The target is a Holliday junction resolvase, an enzyme that cuts four-way DNA junctions. The site is a mostly helical surface where polar and charged side chains surround a little exposed hydrocarbon, and the binder is a nanobody.

Target sequence: MKTRSAKNKGKRLQNSVRDILLETFKDQLEPDDIKSTTMGESGEDIQLSPAARKLIPYAFECKNHEKLNIWSALEQAESNSEKGKPVLIFKRNRSKTYAVLEINDFIDLIK

Starting nanobody: QVQLQESGGGLVQAGGSLRLSCAASGNTYNINGLGWYRQAPGKEREFVAAIILDEYTRYADSVKGRFTISRDNAKNTVYLQMNSLKPEDTAVYYCASVNRAYWGQGTQVTVSS

The two are predicted to dock like this:
């Protein structure tokens, strides 16, 4: 089984989410405020400083799988969420990247 | 560890087009987002465009609709297609990682009126 390829895909997605957040908040945060968690470590996939957490009150779970059990992924996002609202970021090869929020959290964003 | 090399700059008349290239080499696992910044003489460096995941793009308001960023993963190269160029686009253009840890040397773009 080739774990290196699966590990690299997960790392790339996680780093890409970090980069999207850094670009979005580049006028307010520094690179050290938003870091990607080392592969194999538990907890939230994106590490946020207290300043970053104030602007980004979310806990990210990133999955890059060809076949995803969305319910298991959502449970993991909730269980790893320590200091923010859980959000699942997922994609597969040659797909767009999607964010899944609990519906109340989504409604809070658009109201 | 990562080298970024810009090319494609030059002199062009207003209304013209240029395409800049940024080739990435070395240990590129740490480079997921790349972007373009520019600096005109006497001004601060400013953001131009960024691409992350080949699909997530951002543009400065001043270049939207005129500039297009794209990526060729097979060549580890990011492109900036600049159309409808204006004299105010004159600057040194730098390729950089989104976390700003890696920078190219810059390529001069000069737009004559």
């Amino acid at each position: 089984m080739k774990t290196r390829s699966a590990k690299n895909k997960g790392k790339r997605l996680q780093n890409s989410v970090r980069d999207i957040l850094l670009e979005t908040f580049k006028d307010q945060l520094e690179p050290d405020d938003i870091k990607s968690t080392t592969m194999g470590e538990s907890g939230e996939d994106i590490q946020l400083s207290p300043a970053a957490r104030k602007l980004i009150p979310y806990a990210f779970e990133c999955k890059n799988h060809e076949k995803l059990n969305i319910w298991s992924a959502l449970e993991q996002a909730e269980s790893n969420s320590e200091k923010g609202k859980p959000v699942l970021i997922f994609k597969r090869n040659r797909s767009k990247t999607y964010a899944v929020l609990e519906i109340n959290d989504f409604i809070d964003l658009i109201k | 560890q990562v080298q970024l090399q810009e090319s494609g700059g030059g002199l062009v008349q207003a209304g013209g087009s240029l395409r800049l290239s940024c080739a990435a080499s070395g240990n590129t696992y740490n480079i997921n987002g790349l972007g373009w910044y520019r600096q005109a003489p006497g001004k601060e460096r400013e953001f131009v465009a960024a691409i992350i995941l080949d699909e997530y793009t951002r543009y400065a308001d001043s270049v939207k609709g005129r500039f297009t960023i794209s990526r060729d993963n097979a060549k580890n190269t990011v492109y900036l297609q600049m159309n409808s160029l204006k004299p105010e686009d004159t600057a040194v253009y730098y390729c950089a990682s989104v976390n700003r840890a890696y920078w190219g040397q810059g390529t001069q773009v000069t737009v004559s009126s």

Residues are numbered sequentially along each chain, not by an antibody scheme. At the start, the nanobody's CDR1 loop meets target Asn8, Asn15 and Asp19, while CDR2 covers target Ser16, Asp19, Ile20 and Glu23. CDR3 reaches target Asp19 and Pro31, and the framework touches target Glu23 and Lys26. All structures here are models, and every effect on binding is a prediction rather than a measurement. Each round makes one or more swaps in the baseline, the best nanobody so far, and is compared with it.

The first swap, p.Tyr56Glu, is disfavored by the calculation. Tyr56 in CDR2 rests against target Ile20, whereas the glutamate variant cannot be placed reliably. A charged carboxylate is probably a poor substitute for a ring beside that hydrophobic side chain.

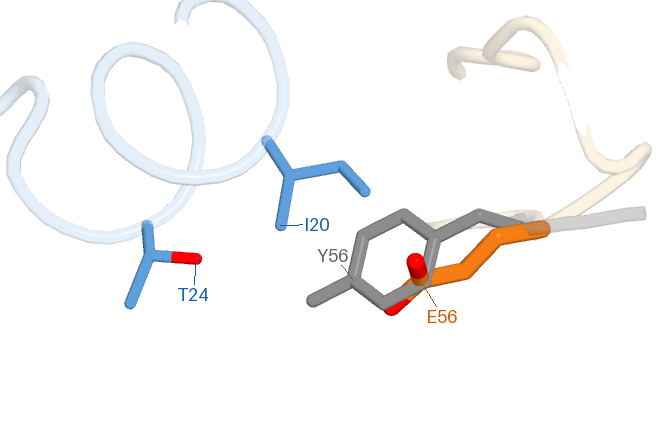
The p.Tyr56Glu variant is laid onto the earlier pose near target Ile20 and Thr24, with the old side chain gray, the new one orange and target residues blue. Throughout, dashed lines are the polar contacts of just the one model drawn; the discussion ignores those that don't recur across predictions.

With p.Val98Asn, predicted binding is weaker. Val98 in CDR3 lies against target Asp19. Asparagine could in principle donate a hydrogen bond to that acid, but no dependable binding arrangement emerges, which suggests that valine's compact, nonpolar shape is more useful here.

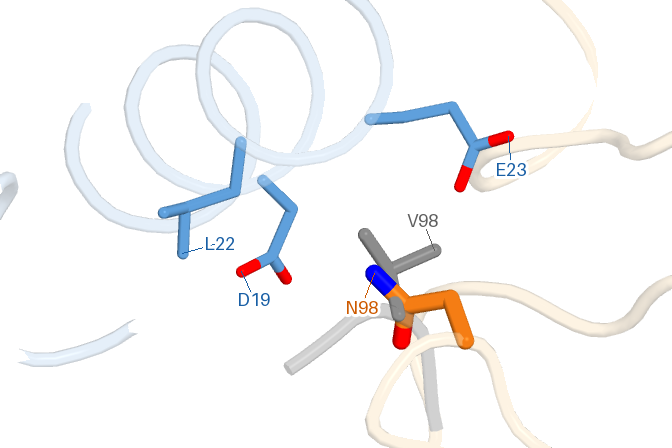
The swap p.Val98Asn is shown with target Asp19, Leu22 and Glu23.

The pair p.Tyr56Phe/p.Val98Leu is expected to give a weaker binder. One swap removes the hydroxyl from the ring on target Ile20, and the other lengthens the side chain on target Asp19. The new contacts are uncertain, and this round alone cannot separate the two effects.

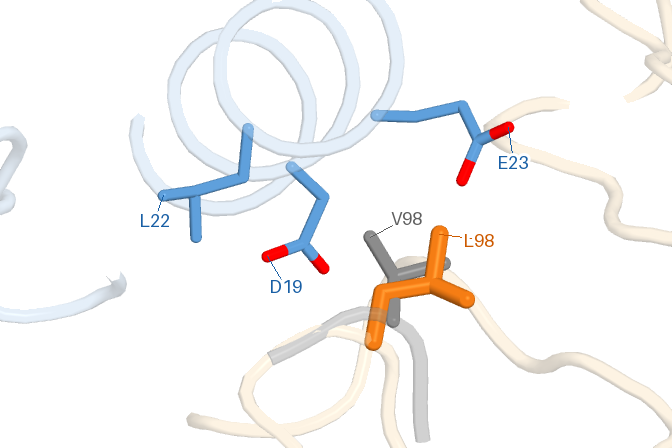
The p.Val98Leu swap appears beside target Asp19, Leu22 and Glu23.

On its own, p.Tyr56Phe is favored by the calculation and enters the baseline. Phenylalanine keeps the contact with target Ile20, and binder Ala50 now touches target Glu23. A less polar ring plausibly suits the isoleucine better. This also points to Leu98 as the liability in the previous pair: even a similar hydrophobic residue can have an unsuitable shape.

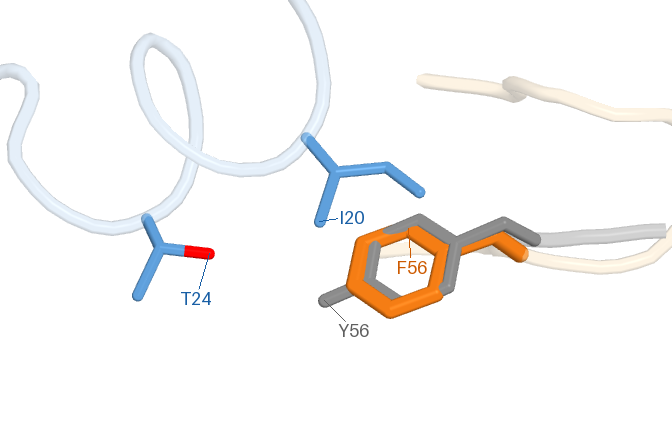
The swap p.Tyr56Phe is drawn with target Ile20 and Thr24.

Predicted binding is about the same with p.Tyr29Phe/p.Leu53Phe, so neither swap is kept. In CDR1, Phe29 retains tyrosine's contacts with target Asn8 and Arg12 and adds Lys11. In CDR2, Phe53 stays on target Ser16 but trades Thr97 for Leu13. Hydrogen bonds also appear from binder Asn30 to target Asn15, and from binder Asn32 to target Ser16 and the Arg12 backbone. These additions bring no net benefit, for reasons the contacts do not reveal.

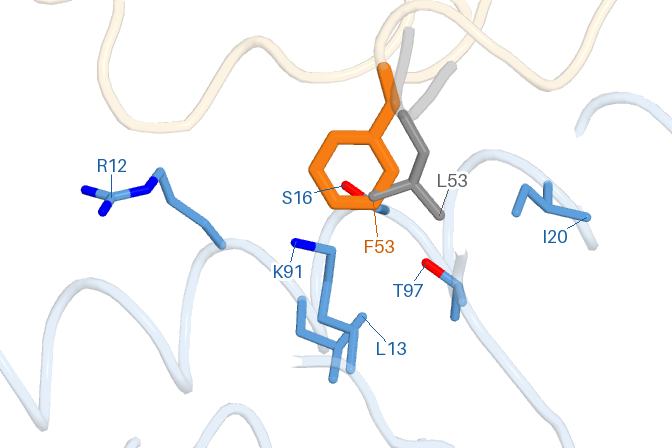
The p.Leu53Phe swap is shown among target Arg12, Leu13, Ser16, Ile20, Lys91 and Thr97.

The calculation strongly disfavors p.Gly33Arg. Gly33 in CDR1 hydrogen-bonds to target Asp19 through its backbone, and with arginine the model finds no convincing fit. A positive charge near an aspartate may look attractive, but such a close backbone approach probably leaves little room for a long side chain.

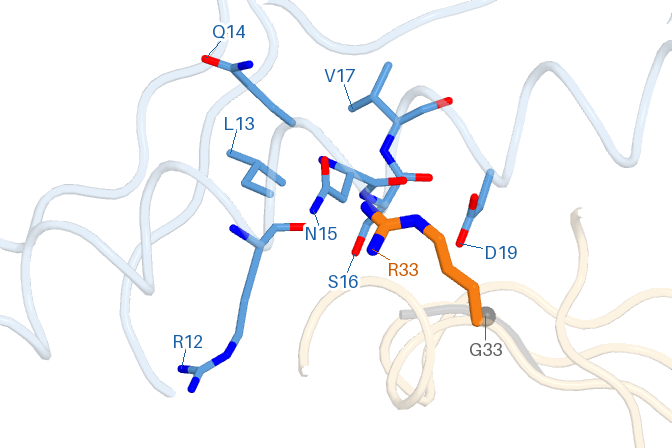
The p.Gly33Arg variant is overlaid on the earlier pose near target Arg12, Asn15, Ser16 and Asp19.

The variant p.Tyr29Leu/p.Ile52Val is expected to be a stronger binder, and both swaps are carried forward. Leu29 still touches target Asn8 and Arg12, and its backbone gains a hydrogen bond to target Asn15. In CDR2, the smaller Val52 covers target Ser16, Asp19 and Ile20, as isoleucine does. Elsewhere, binder Phe56 reaches target Glu23, and binder Glu55 hydrogen-bonds to the side chain and backbone of target Thr97, which loses its contact with binder Leu53. Smaller side chains may let the loops settle better, though neither swap can be credited alone.

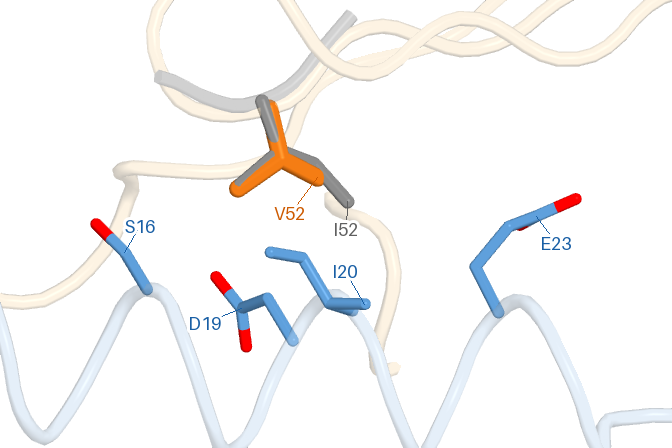
The p.Ile52Val swap is drawn with target Ser16, Asp19, Ile20 and Glu23.

With p.Glu55Ser, predicted binding is stronger, and this variant becomes the baseline. The CDR2 glutamate's hydrogen bonds to target Thr97 disappear, and serine makes no lasting contact with the target, so these contacts do not explain the gain. One possibility is that immobilizing a flexible, charged side chain and stripping away its water costs more than its hydrogen bonds repay.

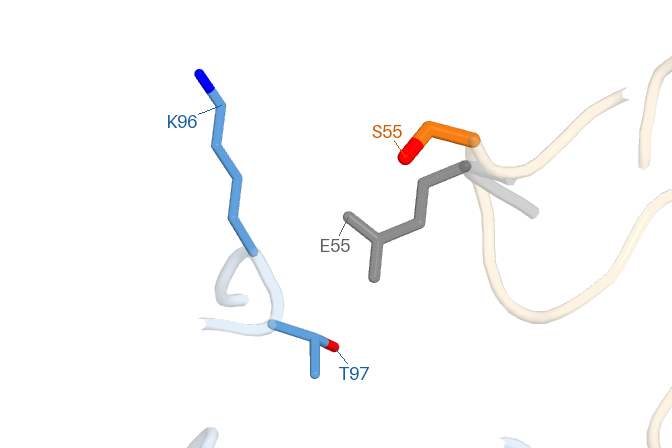
The swap p.Glu55Ser appears near target Lys96 and Thr97.

The swap p.Arg58Gln is disfavored by the calculation. At this CDR2 position, both arginine and glutamine lie against target Glu23, so the partner is unchanged. Losing a positive charge near the acidic residue is a reasonable explanation, although no salt bridge is modeled between them.

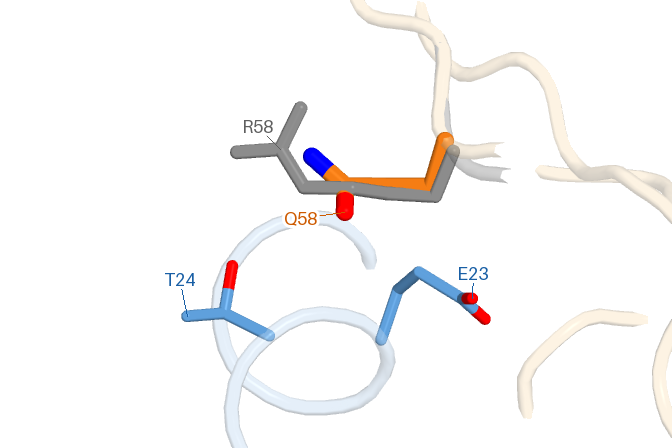
The swap p.Arg58Gln is shown beside target Glu23 and Thr24.

For p.Asn99Ser, predicted binding is essentially unchanged, and the baseline stays. Either side chain at this CDR3 position only grazes target Leu22 and Pro31. The salt bridge from binder Arg100 to target Glu30 is lost without evident cost, perhaps because water competes well for charges at the edge of an interface.

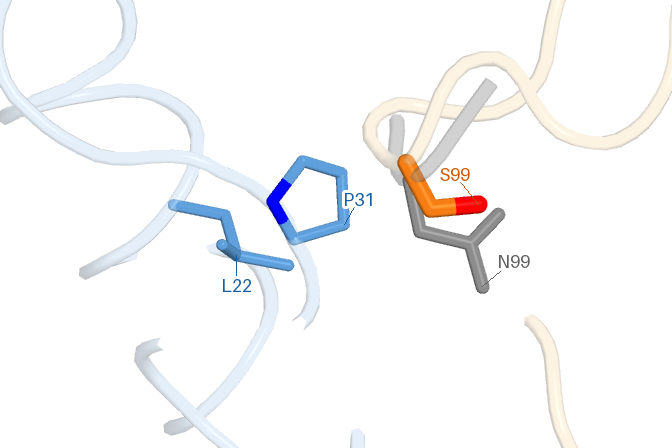
The swap p.Asn99Ser is drawn with target Leu22 and Pro31.

A nanobody carrying p.Ala50Arg is expected to be a much weaker binder. Ala50 in CDR2 sits against target Glu23, while the arginine variant has no well-defined position on the target. As at binder position 33, crowding probably outweighs any attraction between opposite charges.

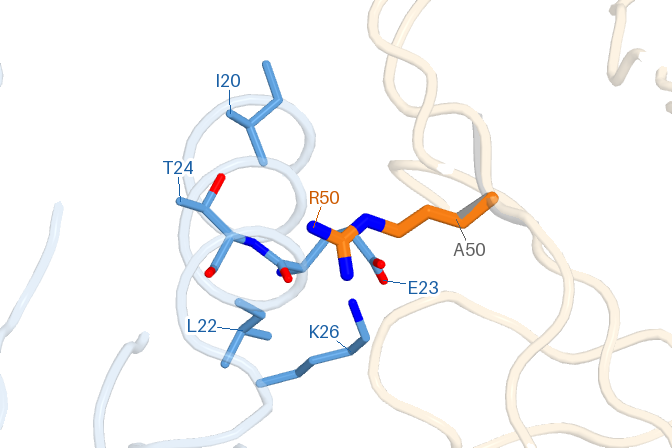
The p.Ala50Arg variant is laid onto the earlier pose among target Ile20, Leu22, Glu23, Thr24 and Lys26.

Together, p.Asn32Gln/p.Val52His make predicted binding far weaker. In the baseline, binder Asn32 touches target Asn15, and binder Val52 fits against target Ser16, Asp19 and Ile20. Both replacements are larger, and histidine also brings polarity to the isoleucine. Either could disturb the fit, and the resulting model is too uncertain to say which.

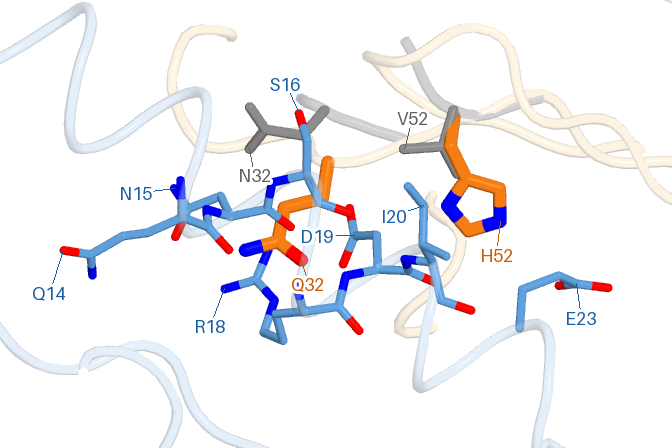
The p.Asn32Gln/p.Val52His variant is overlaid on the earlier pose near target Asn15, Ser16, Asp19 and Ile20.

The combination p.Leu29Thr/p.Gly33Leu is heavily disfavored by the calculation, and its contacts cannot be assigned. Threonine offers less hydrocarbon to target Asn8 and Arg12, while leucine adds bulk where the binder's backbone bonds to target Asp19. The result agrees with a need for glycine at binder position 33, but Thr29 may contribute too.

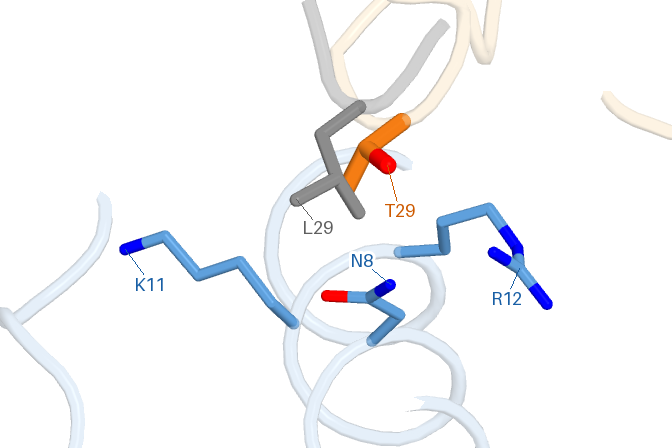
The p.Leu29Thr swap is shown with target Asn8, Lys11 and Arg12.

Predicted binding is much weaker with p.Thr28Trp/p.Phe56Val. Thr28 in CDR1 hydrogen-bonds to target Arg12 through both backbone and side chain, and binder Phe56 spans target Ile20 and Glu23. The swaps replace a small hydroxyl-bearing residue with a bulky ring, and a ring with a short branch. No trustworthy complex results, and either change could be responsible.

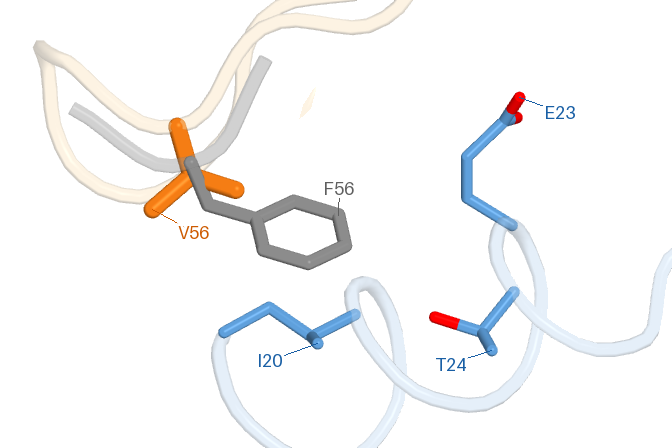
The p.Phe56Val swap appears beside target Ile20, Glu23 and Thr24.

The pair p.Phe56His/p.Arg100Met is expected to give a far weaker binder. Histidine would present a smaller, more polar ring to target Ile20. Methionine cannot form the salt bridge to target Glu30 made by binder Arg100, which also leans on target Pro31. The variant's placement is unresolved, as is each swap's share of the loss.

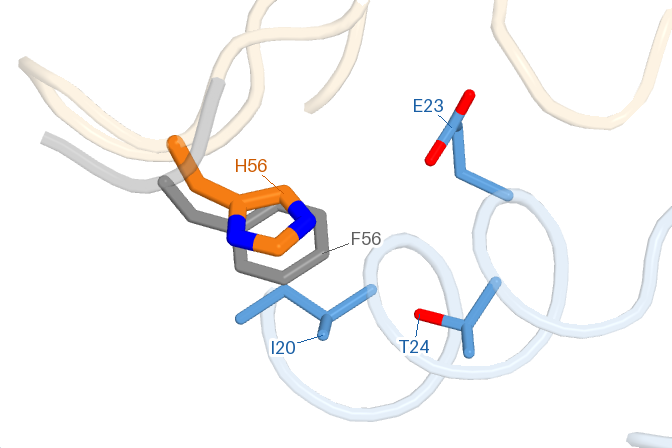
The p.Phe56His swap is drawn with target Ile20, Glu23 and Thr24.

The single swap p.Phe56Leu is strongly disfavored by the calculation. Leucine is hydrophobic, yet without the ring over target Ile20 and Glu23 the nanobody no longer settles clearly on the site. Hydrophobicity alone seems insufficient, and a broad, flat surface may be what counts.

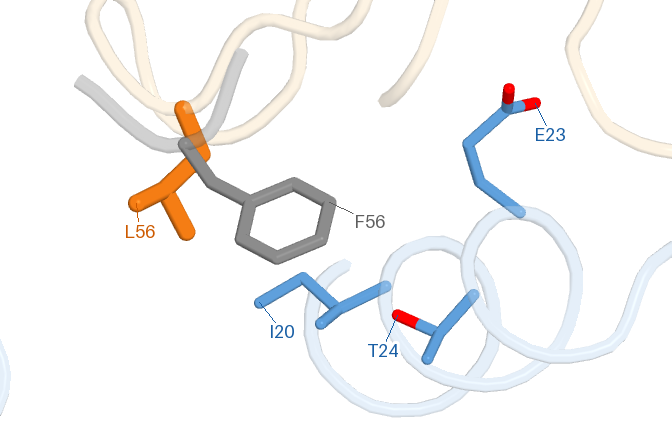
The swap p.Phe56Leu is shown near target Ile20, Glu23 and Thr24.

With p.Phe56Met, predicted binding is again much weaker, and the bound geometry is uncertain. Methionine is long and nonpolar, but its flexible chain cannot offer target Ile20 and Glu23 a rigid face. Since tyrosine is tolerated here while glutamate, leucine and methionine fare poorly, an aromatic ring is the likely requirement.

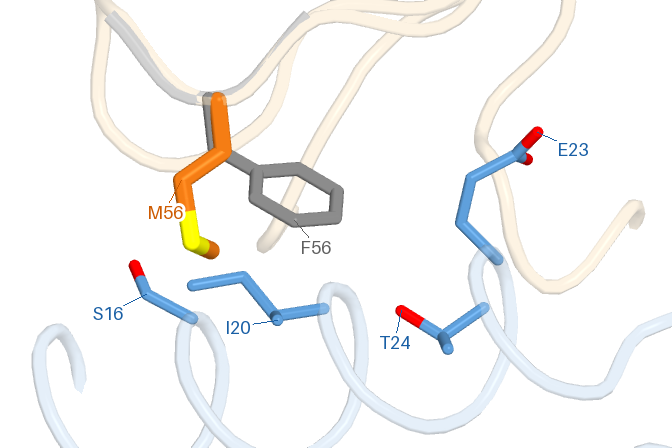
The p.Phe56Met variant is laid onto the earlier pose beside target Ser16, Ile20, Glu23 and Thr24.

The calculation neither favors nor disfavors p.Asn32Tyr, which is not retained. Tyrosine keeps asparagine's contact with target Asn15, reaches target Arg12 and makes a backbone hydrogen bond to target Asp19. Binder Asn30 gains a hydrogen bond to target Asn15, but binder Leu29 loses touch with Arg12, so gains and losses may cancel. This tolerance of bulk casts suspicion on His52 in the earlier pair, without clearing Gln32.

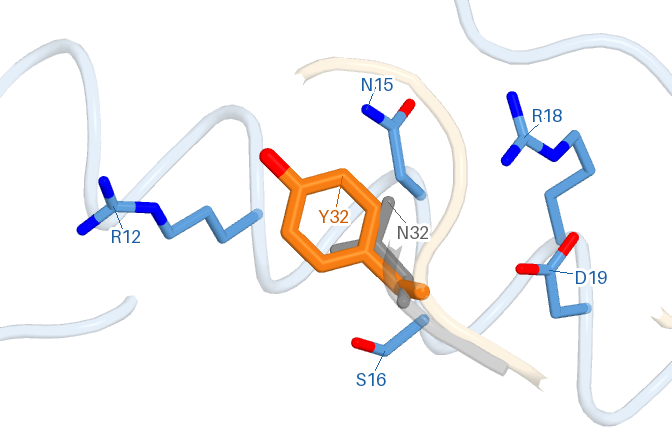
The swap p.Asn32Tyr appears among target Arg12, Asn15, Ser16, Arg18 and Asp19.

The p.Val52Trp variant is expected to be a much weaker binder. Valine nestles against target Ser16, Asp19 and Ile20, whereas tryptophan yields no credible arrangement. Its large indole ring probably overfills a space that accommodates valine or isoleucine.

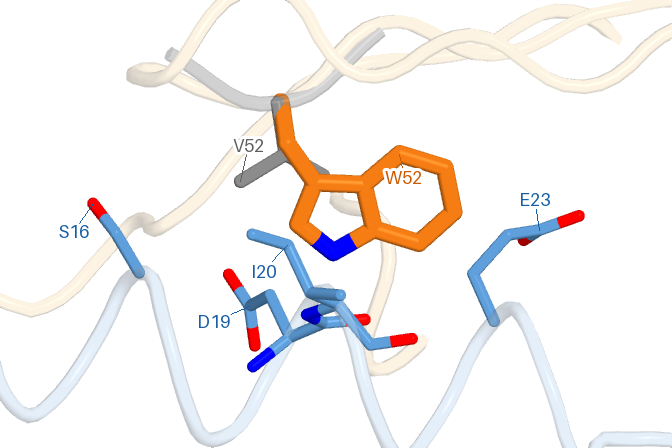
The p.Val52Trp variant is overlaid on the earlier pose with target Ser16, Asp19, Ile20 and Glu23.

The best design overall carries p.Tyr29Leu/p.Ile52Val/p.Glu55Ser/p.Tyr56Phe. Its predicted binding is far stronger than that of the starting nanobody, with moderate confidence in the modeled interface.

Final nanobody: QVQLQESGGGLVQAGGSLRLSCAASGNTLNINGLGWYRQAPGKEREFVAAIVLDSFTRYADSVKGRFTISRDNAKNTVYLQMNSLKPEDTAVYYCASVNRAYWGQGTQVTVSS

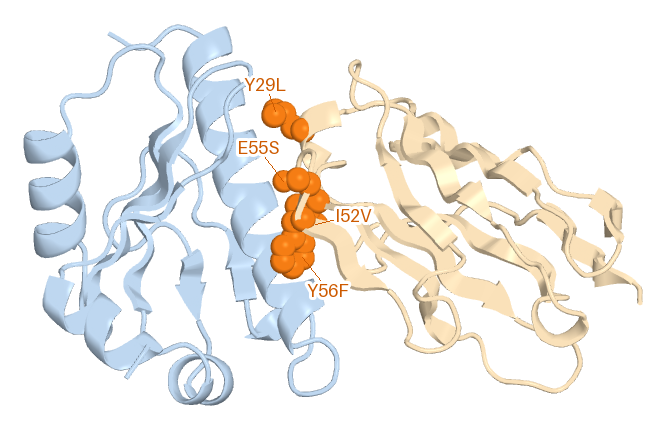
The whole final complex shows the target in pale blue and the binder in pale orange, with side chains that differ from the start as orange spheres.

Against this target, the predictions favor a close fit around Ser16, Asp19, Ile20 and Glu23. On the binder, that means phenylalanine at 56, compact branched side chains such as valine at 52 and 98, a small alanine at 50, and glycine at 33 with its backbone bonded to target Asp19. Binder Arg58 is preferred to glutamine beside target Glu23, and serine to glutamate at binder position 55. Binder Thr28 and Leu29 extend the interface over target Asn8, Arg12 and Asn15, while binder Phe47 meets target Glu23 and Lys26 and binder Arg100 meets target Glu30 and Pro31, although none of these is tested alone. Binder positions 32 and 99 allow some variation.

The predictions argue against bulky side chains at binder positions 33, 50 and 52, even where a positive charge would face a target acid. They also discourage asparagine or leucine at binder position 98, and any loss of the aromatic ring that covers target Ile20.